The antibody Fv covered a surface of the head-tail joining protein from Rhizorhabdus made up of short stretches of strand, a loop rich in glycine and alanine, two loops carrying charged residues, and an arginine on a helix.

Target sequence: MTDPFSFGIGVLFRDAASIPATFHAGGSGAGLPVRVIRSQPDQLVGFGDGDIVMATNLLDIQRSDIADPVTGDEVQLYLNDLRTVPGDRLRLAGQGRLDEEGLTWRCPAEPV

Starting design: VH: EVQLVESGGGLIQPGGSLRLSCVVSGFTLSDYPMSWIRQAPGKGLEWVSVIYDIDETHYADSVKGRFTISRDSSQNTLYLQMNSLRAEDTAVYYCARGPFIFDAWGQGTLVTVSS VL: DIQMTQSPSPLSASVGDRVTITCQASQDIKYGVNWYQQKPGKAPKLLIHDADYLFAGVPSRFSGSGSGTDFTFTISSLQPEDIATYYCQQDKSYPLTFGGGTKVEIK

Structure prediction before any mutation:
């Protein structure tokens, strides 16, 4: 039986902020259908003028979709729910961190 | 307009081989995952195989080792090579666009495996 | 493999009736169900994807609902052109599997 908090996380991963995708363990194979939440926090690149701008990617992946994402796994994003129009492909750049409830991985990722 | 047209079906004896073709138009074949799905006469639908835009493939256990999905992007054509055919392979074979959700289908081509 | 059990089959109804078809997955597939319509002699057509999203161009009398293992497809007011066989399909894992189909007939 799904507890109320797990149910709420599942609803979040169905809203417009989530992206249809496939998850490819080790960067290959047919992939598993998932929905992820992508964020690209602003980062700055310093040149001695005080401004640092660097784009990185963070992917939120439900643990119920992918139990143990690791460095080298890849996520193919799609522009449509049907997963027929490919978007960016991202490679996980480090071991993700679970949220406090143990439900969602937050994984650093880089474009392939 | 998206169109998928299968061909190559026919009557074949058990143990024989047949190659199905699916010519697509209205989209670039190499940009999309493509699948084969079959339907035995009077029966339901059965997924057979998928090829991804990066040429990774996957097969139903019932056809693994006997069937090969491939494509020729220069001809916008998807193929299914079927070897060692069995009576239970008798079906209408559809090509479809998609890896998990099939938003466009051909009209199908009938393969009959009978002695 | 995930089994999809579809009911009823067959189904007879009158024009204007609310038609309900159910599909039960052998394990939790979250929202990973799609619904197709197949008219005699024709290829299937996608109607509903991800349990409840209406595919582009599909009439609004068609709808889907459910999550987990129990899913419902509804035609709010059956029309003569809706005579067809309807299939559910899970896309949570390979091999992708379909329900056995529900043939809808006008009585």
């Amino acid at each position: 039986m799904t507890d109320p908090f797990s149910f709420g996380i599942g609803v979040l991963f169905r809203d417009a902020a989530s992206i249809p995708a496939t998850f490819h363990a080790g960067g290959s194979g047919a992939g598993l259908p998932v929905r992820v939440i992508r964020s690209q926090p602003d980062q700055l690149v310093g040149f001695g003028d005080g401004d640092i701008v660097m784009a990185t990617n963070l992917l939120d992946i439900q643990r119920s979709d992918i139990a143990d994402p690791v460095t080298g796994d890849e996520v193919q994003l799609y522009l449509n729910d049907l997963r027929t129009v490919p978007g960016d492909r991202l490679r996980l750049a480090g071991q993700g961190r679970l949220d406090e409830e143990g439900l969602t991985w937050r994984c650093p990722a880089e474009p392939v | 307009e998206v169109q998928l047209v299968e061909s190559g079906g026919g009557l074949i004896q058990p143990g024989g081989s047949l190659r199905l073709s699916c010519v697509v138009s209205g989209f670039t074949l190499s940009d999309y995952p493509m699948s084969w799905i079959r339907q035995a006469p009077g029966k339901g639908l059965e997924w057979v195989s998928v090829i991804y835009d990066i040429d990774e493939t996957h097969y139903a256990d019932s056809v693994k080792g006997r069937f090969t999905i491939s494509r020729d992007s220069s001809q916008n054509t998807l193929y299914l090579q079927m070897n060692s055919l069995r009576a239970e392979d008798t079906a209408v074979y559809y090509c479809a666009r998609g890896p998990f959700i099939f938003d466009a289908w051909g009209q199908g081509t009938l393969v009959t495996v009978s002695s | 493999d995930i089994q999809m059990t579809q009911s009823p089959s067959p189904l007879s109804a009158s024009v204007g009736d609310r038609v309900t078809i159910t599909c039960q997955a052998s394990q939790d597939i979250k929202y990973g169900v799609n619904w197709y319509q197949q008219k005699p002699g024709k290829a299937p057509k996608l109607l509903i994807h991800d349990a409840d999203y209406l595919f582009a161009g599909v009439p609004s009398r068609f709808s889907g609902s459910g999550s987990g293992t129990d899913f419902t497809f509804t035609i709010s007011s059956l029309q003569p052109e809706d005579i067809a066989t309807y299939y559910c399909q899970q896309d949570k894992s390979y091999p992708l599997t379909f329900g056995g189909g529900t043939k809808v007939e006008i009585k």

Every structure and every shift in binding described here was computed, and none was measured. Residues are numbered sequentially along each chain, not by an antibody scheme. Binder residues are marked heavy-chain or light-chain, and all others belong to the target. Each trial was compared with the template, meaning the best design up to that point.

Trial 1 combined heavy-chain F100W and D103Q and ranked far worse than the starting design. Heavy-chain Phe100 had rested against target Thr22, Pro33 and Arg83, and heavy-chain Asp103, also in CDR-H3, against Leu82. The variant could not be placed reliably on the target. The larger indole may not have fitted, but the two changes were not separated.

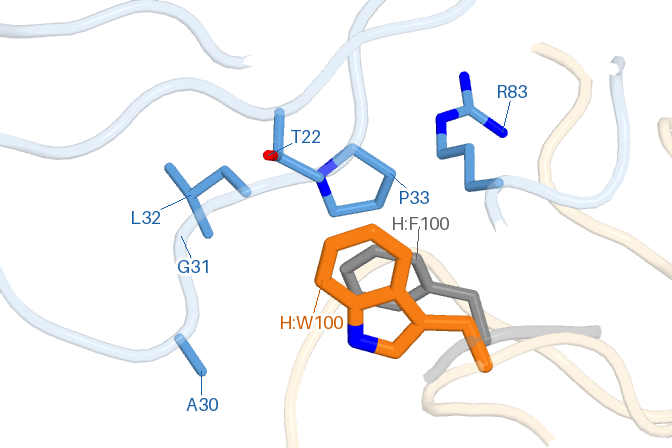
Heavy-chain F100W, with the old side chain in gray, the new one in orange, and target residues including Thr22, Pro33 and Arg83 in blue. Here and below, any dashes link polar atoms that lie close in one sampled model; the description keeps to bonds found in a majority of the models.

In trial 2, heavy-chain Y52W left the ranking about level and was not kept. The CDR-H2 tyrosine had lain against target Ala30 and hydrogen-bonded to its backbone. Tryptophan gave up that bond and added packing with Thr22, apparently an even trade.

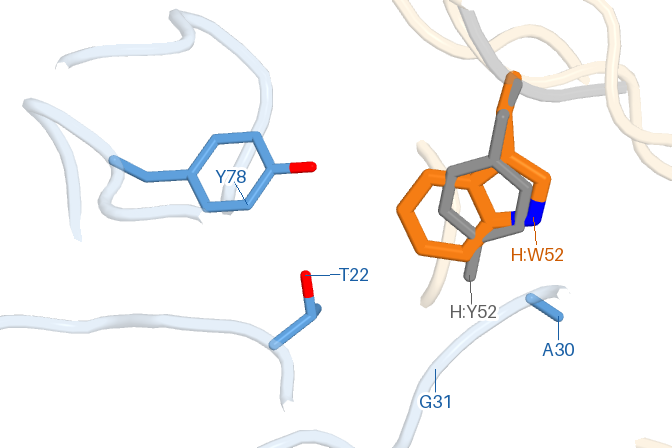
Heavy-chain Y52W beside target Thr22, Ala30, Gly31 and Tyr78.

Light-chain G32Y and K92R, in trial 3, made the design more likely to bind, by the model. The CDR-L1 glycine had made no lasting contact, whereas tyrosine packed against target Pro33 and hydrogen-bonded to both its backbone and Asp65. In CDR-L3, arginine replaced the lysine's salt bridge to Asp65 with a hydrogen bond to that residue's backbone. Filling an empty position with a ring and a hydroxyl plausibly helped, though neither change was tested alone. Both entered the template.

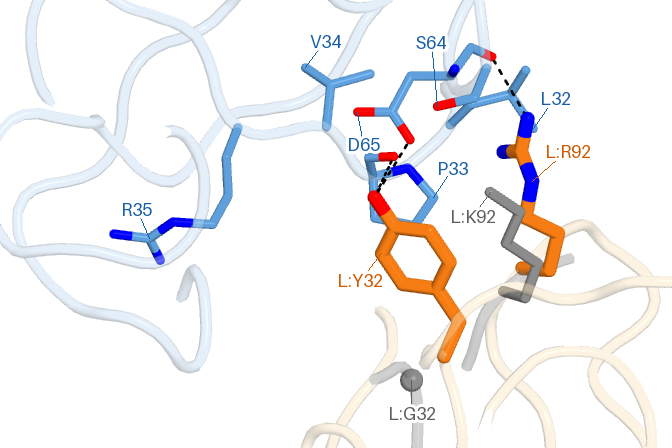
Light-chain G32Y and K92R with target Pro33, Ser64 and Asp65.

Trial 4 paired light-chain K30R with Y32A and was computed to be strongly unfavorable. Arginine preserved the salt bridge that light-chain Lys30 had made with target Asp65, but lost its hydrogen bond and packing with Ser64. Alanine was too short to keep the tyrosine's hold on Pro33 and Asp65. Either loss in CDR-L1 could have contributed.

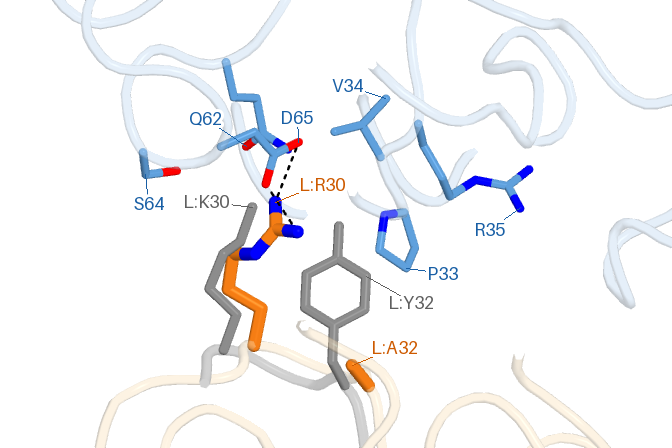
Light-chain K30R and Y32A near target Pro33, Ser64 and Asp65.

With light-chain K30G alone, trial 5 ranked worse. Removing the side chain removed the salt bridge to target Asp65 and the contacts with Ser64, and elsewhere heavy-chain Asp53 came away from Pro86. This suggested that a long, positively charged side chain was useful opposite the aspartate.

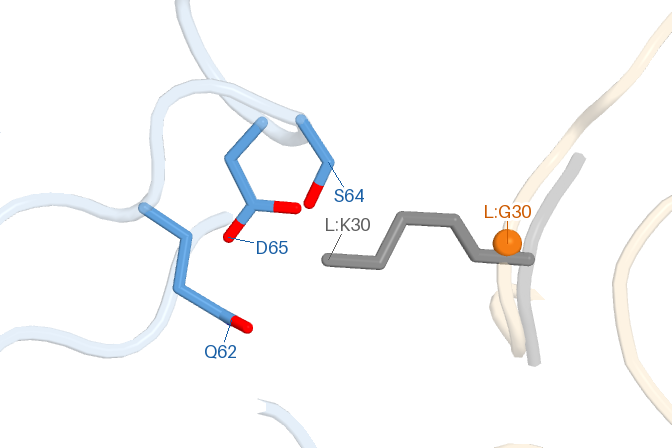
Light-chain K30G facing target Gln62, Ser64 and Asp65.

Trial 6 introduced light-chain Y31R, Y32V and D91E, and the design was far less likely to bind, by the model. The first tyrosine had leaned on target Arg14, the second had engaged Pro33 and Asp65, and the aspartate had only grazed Pro33. No dependable bound structure emerged. Losing both rings while bringing a positive charge toward Arg14 was a possible cause.

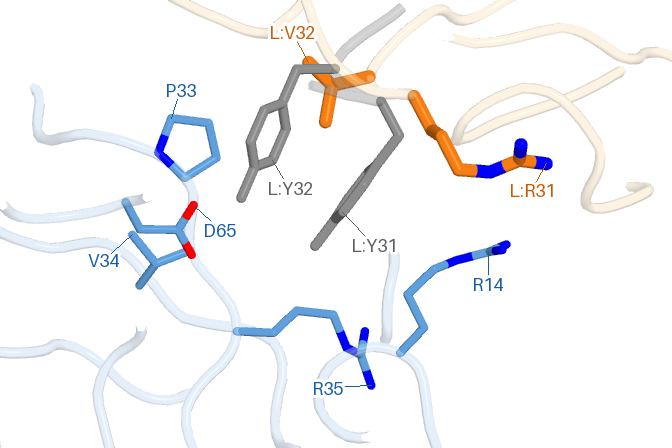
Light-chain Y31R and Y32V with target Arg14, Pro33 and Asp65.

Heavy-chain Y52R and F100S together with light-chain Y31R were computed to be unfavorable in trial 7. Heavy-chain Arg52 packed against target His24 and Ala30 and hydrogen-bonded to Tyr78, but sat close to Arg89. The serine kept none of the phenylalanine's packing. Light-chain Arg31 lay against Arg14, another pairing of like charges, and light-chain Asp50 and Tyr53 lost their hydrogen bonds to that residue. Repulsion and lost packing probably outweighed the new contacts.

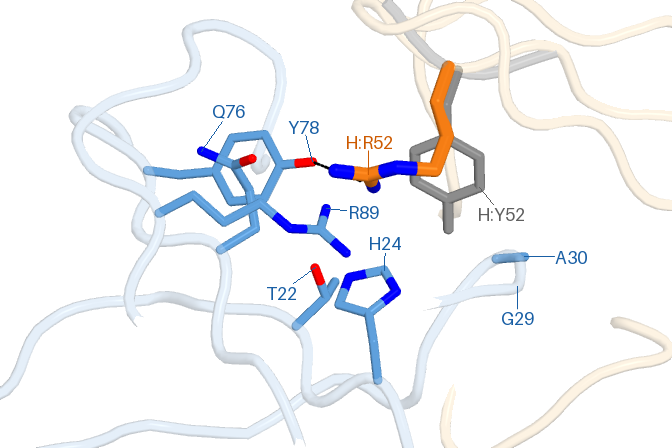
Heavy-chain Y52R among target His24, Ala30, Tyr78 and Arg89.

Trial 8, heavy-chain G98S and D103S in CDR-H3, ranked worse. Heavy-chain Ser98 only brushed target Arg83 and Thr84, adding little over glycine, while heavy-chain Ser103 largely lost the aspartate's packing with Leu82. Heavy-chain contacts with Thr84, Val85 and Pro86 also fell away. Although light-chain His49 gained contact with Asp81, the hold on this target loop appeared looser.

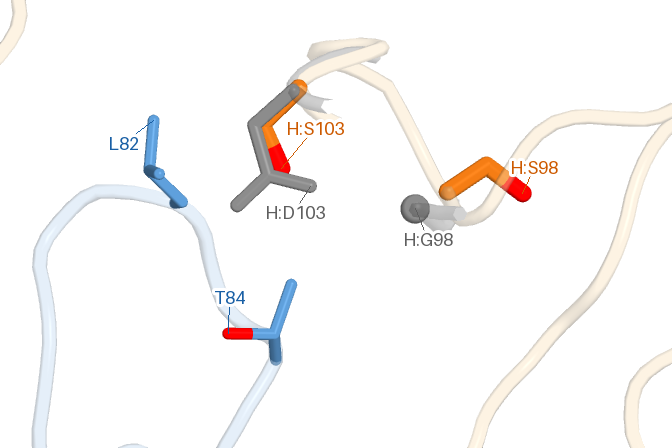
Heavy-chain G98S and D103S beside target Leu82 and Thr84.

Light-chain S93T was computed to be neutral in trial 9, so the template stood. Serine and threonine at this CDR-L3 position both just grazed target Leu32, and the extra methyl group found no new partner.

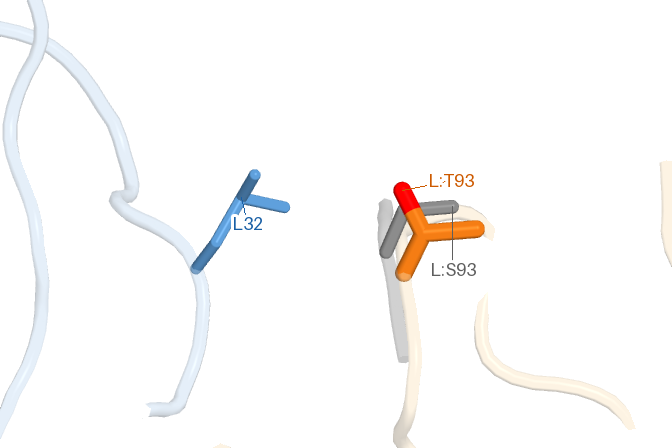
Light-chain S93T next to target Leu32.

Trial 10 made heavy-chain Y32F and light-chain Y94F, which ranked about the same and were not adopted. The CDR-H1 ring still rested on target Thr84 and Val85, and the CDR-L3 ring on Ala30. Those contacts seemed to need the rings more than the hydroxyls.

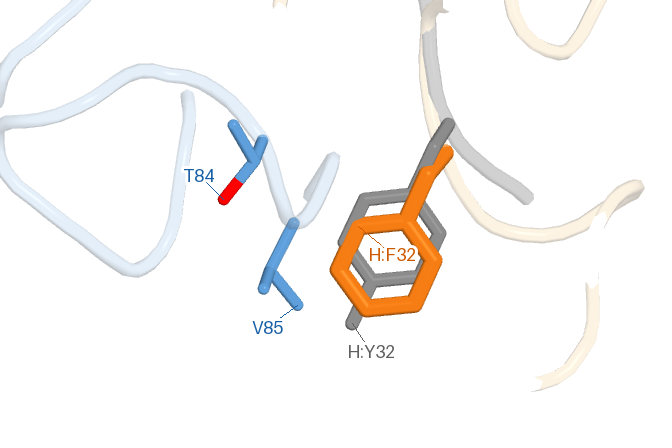
Heavy-chain Y32F with target Thr84 and Val85.

In trial 11, heavy-chain Y52W and E56N with light-chain D91F were computed to be favorable, and all three joined the template. Tryptophan lost the tyrosine's hydrogen bond but spread across target Thr22, His24, Ala30 and Gly31. Asparagine kept the glutamate's packing and backbone hydrogen bond at Gly29. Phenylalanine packed against Pro33, which the aspartate had scarcely reached, and aromatic faces generally suit proline rings. Nearby, heavy-chain Phe100 gained Leu32 and light-chain Arg92 bonded to the Ser64 backbone, while some heavy-chain contacts with Arg83, Thr84 and Pro86 lapsed. Since Y52W had been neutral on the starting design, the gain may have depended on its companions or on the newer template.

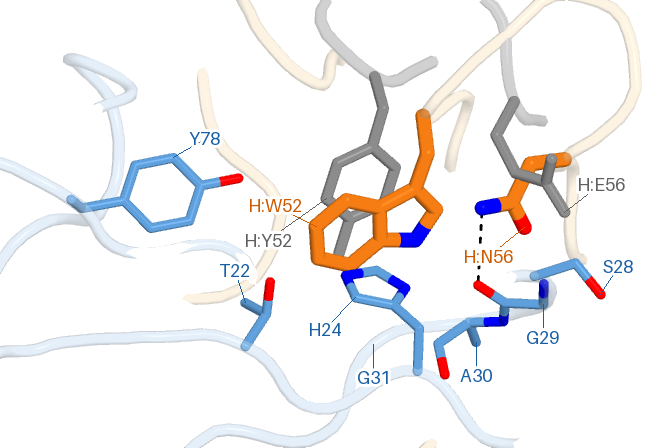
Heavy-chain Y52W and E56N with target Thr22, His24, Gly29, Ala30 and Gly31.

Trial 12 tested light-chain R92F, which ranked far worse. Arginine had hydrogen-bonded to the backbone of target Ser64 and Asp65. Phenylalanine, with no side-chain donor, made only a glancing contact with Pro33. Lysine and arginine had both engaged Asp65 from here, so the position appeared to call for a long, positively charged donor.

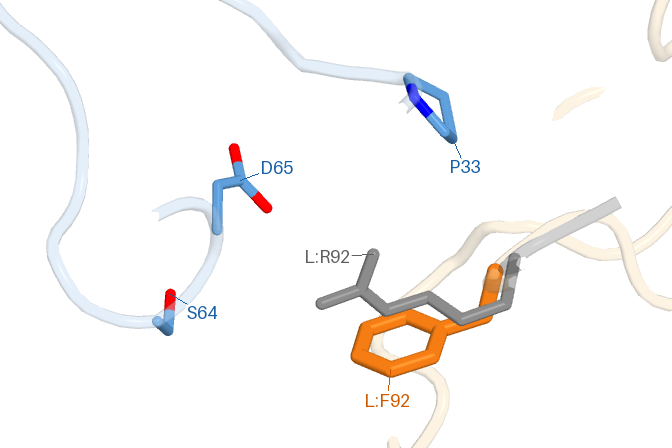
Light-chain R92F near target Pro33, Ser64 and Asp65.

Light-chain D50R, D52P and Y53F left the trial 13 design much less likely to bind, by the model. All three original CDR-L2 residues had held target Arg14, light-chain Asp52 through a salt bridge and the others through hydrogen bonds involving backbone. The variant's placement was uncertain. Removing two acids and adding an arginine probably made the loop a poor match for Arg14, and proline may also have distorted it.

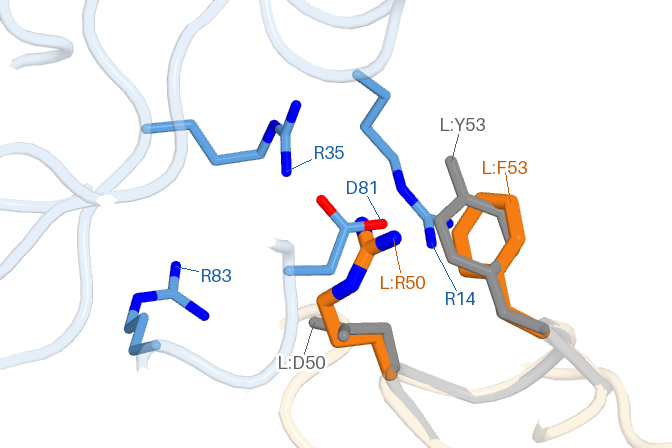
Light-chain D50R and Y53F, laid onto the earlier design's pose, with target Arg14, Arg35, Asp81 and Arg83.

Trial 14 brought together heavy-chain H58Y and light-chain K30R and Y53K, with no clear shift in rank, and none was kept. The new CDR-H2 tyrosine retained the histidine's contacts with target Ala30 but not Gly29. Light-chain Arg30 held Ser64 and Asp65 and added a hydrogen bond to Gln62, whereas light-chain Lys53 gave up the bond to the Arg14 backbone. Gains and losses may have cancelled. The tolerance of K30R here pointed to Y32A as the likelier problem in trial 4.

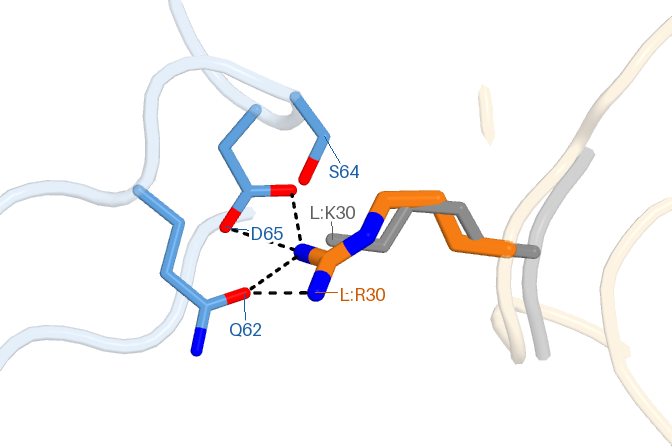
Light-chain K30R facing target Gln62, Ser64 and Asp65.

On its own in trial 15, heavy-chain H58Y was computed to be neutral and was left out. Tyrosine reproduced the histidine's packing against target Gly29 and Ala30 and its hydrogen bond to the Ala30 backbone, so either polar ring seemed adequate.

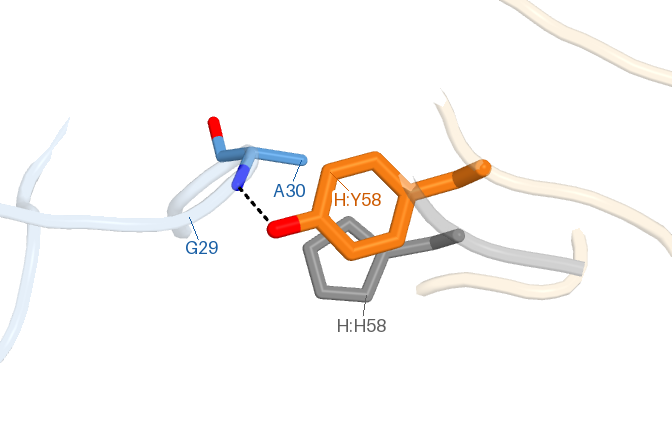
Heavy-chain H58Y beside target Gly29 and Ala30.

Trial 16 applied light-chain S93T to the current template and ranked level with it. Contact with target Leu32 stayed marginal, and a new hydrogen bond from light-chain Lys30 to Gln62 brought no evident benefit. Serine remained.

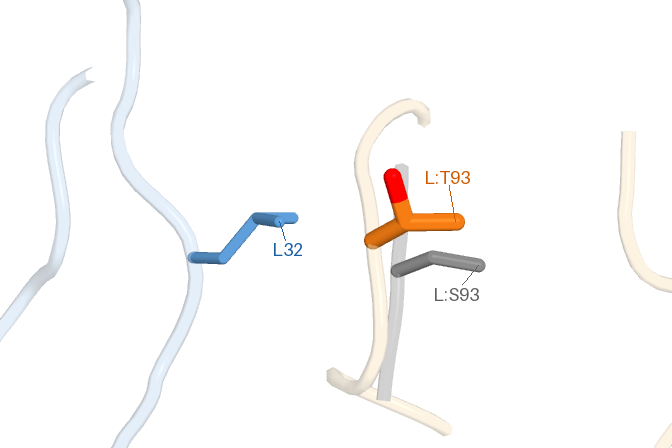
Light-chain S93T with target Leu32.

Heavy-chain I54N ranked better in trial 17 and was carried into the template. The CDR-H2 isoleucine had no stable contact, and asparagine only skimmed target Arg89, so direct contacts did not explain the gain. Around it, heavy-chain Asp53 gained a hydrogen bond to Tyr78 and packing with Pro86. Heavy-chain His58 gained a backbone bond at Ser28 and lost one at Ala30, and heavy-chain Asn56 lost its bond to Gly29. The polar replacement may have let the loop settle differently.

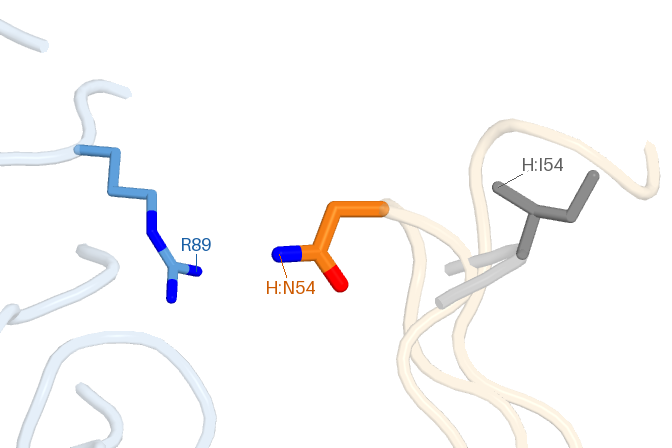
Heavy-chain I54N near target Arg89, with the old binder laid onto the new pose.

In trial 18, heavy-chain H58Y left the design about as likely to bind, by the model, and histidine stayed. Tyrosine kept the packing with target Ala30 but dropped the hydrogen bonds to the Ser28 and Gly29 backbone, which suggested that those bonds contributed little.

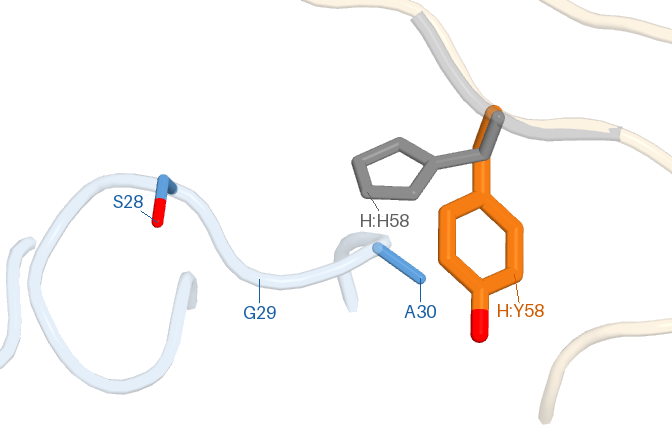
Heavy-chain H58Y alongside target Ser28, Gly29 and Ala30.

The best design was the one from trial 17, carrying heavy-chain Y52W, I54N and E56N and light-chain G32Y, D91F and K92R. It ranked far better than the start, and its interface was predicted with confidence.

Final design: VH: EVQLVESGGGLIQPGGSLRLSCVVSGFTLSDYPMSWIRQAPGKGLEWVSVIWDNDNTHYADSVKGRFTISRDSSQNTLYLQMNSLRAEDTAVYYCARGPFIFDAWGQGTLVTVSS VL: DIQMTQSPSPLSASVGDRVTITCQASQDIKYYVNWYQQKPGKAPKLLIHDADYLFAGVPSRFSGSGSGTDFTFTISSLQPEDIATYYCQQFRSYPLTFGGGTKVEIK

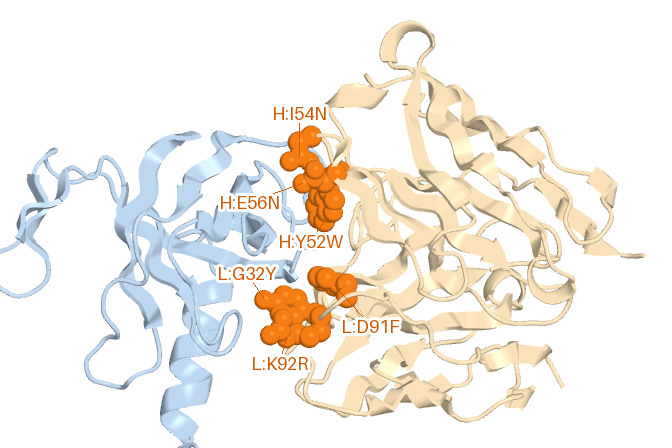
The whole final complex, with the target in pale blue, the binder in pale orange, and side chains that differ from the start as orange spheres.

Overall, the predictions favored aromatic side chains around target Pro33, supplied by heavy-chain Phe100 and light-chain Tyr32 and Phe91, with the tyrosine also hydrogen-bonding to Asp65. At target Ser64 and Asp65 they favored long, positive donors, as in light-chain Lys30 and Arg92. Target Arg14 was best met by acidic and aromatic partners: light-chain Tyr31, Asp50 and Asp52. Rings also covered target Ala30, from heavy-chain positions 52 and 58 and light-chain position 94, and target Thr84 and Val85, from heavy-chain position 32. The aromatic swaps tried at those positions were tolerated. Asparagine was preferred to isoleucine at heavy-chain position 54.

The clearest things to avoid, from single changes, were phenylalanine at light-chain position 92 and glycine at light-chain position 30. With less certainty, because the changes came in groups, the predictions also disfavored shrinking light-chain Tyr32, enlarging or shrinking heavy-chain Phe100, replacing heavy-chain Asp103 beside target Leu82, and placing arginine next to target Arg14 or Arg89.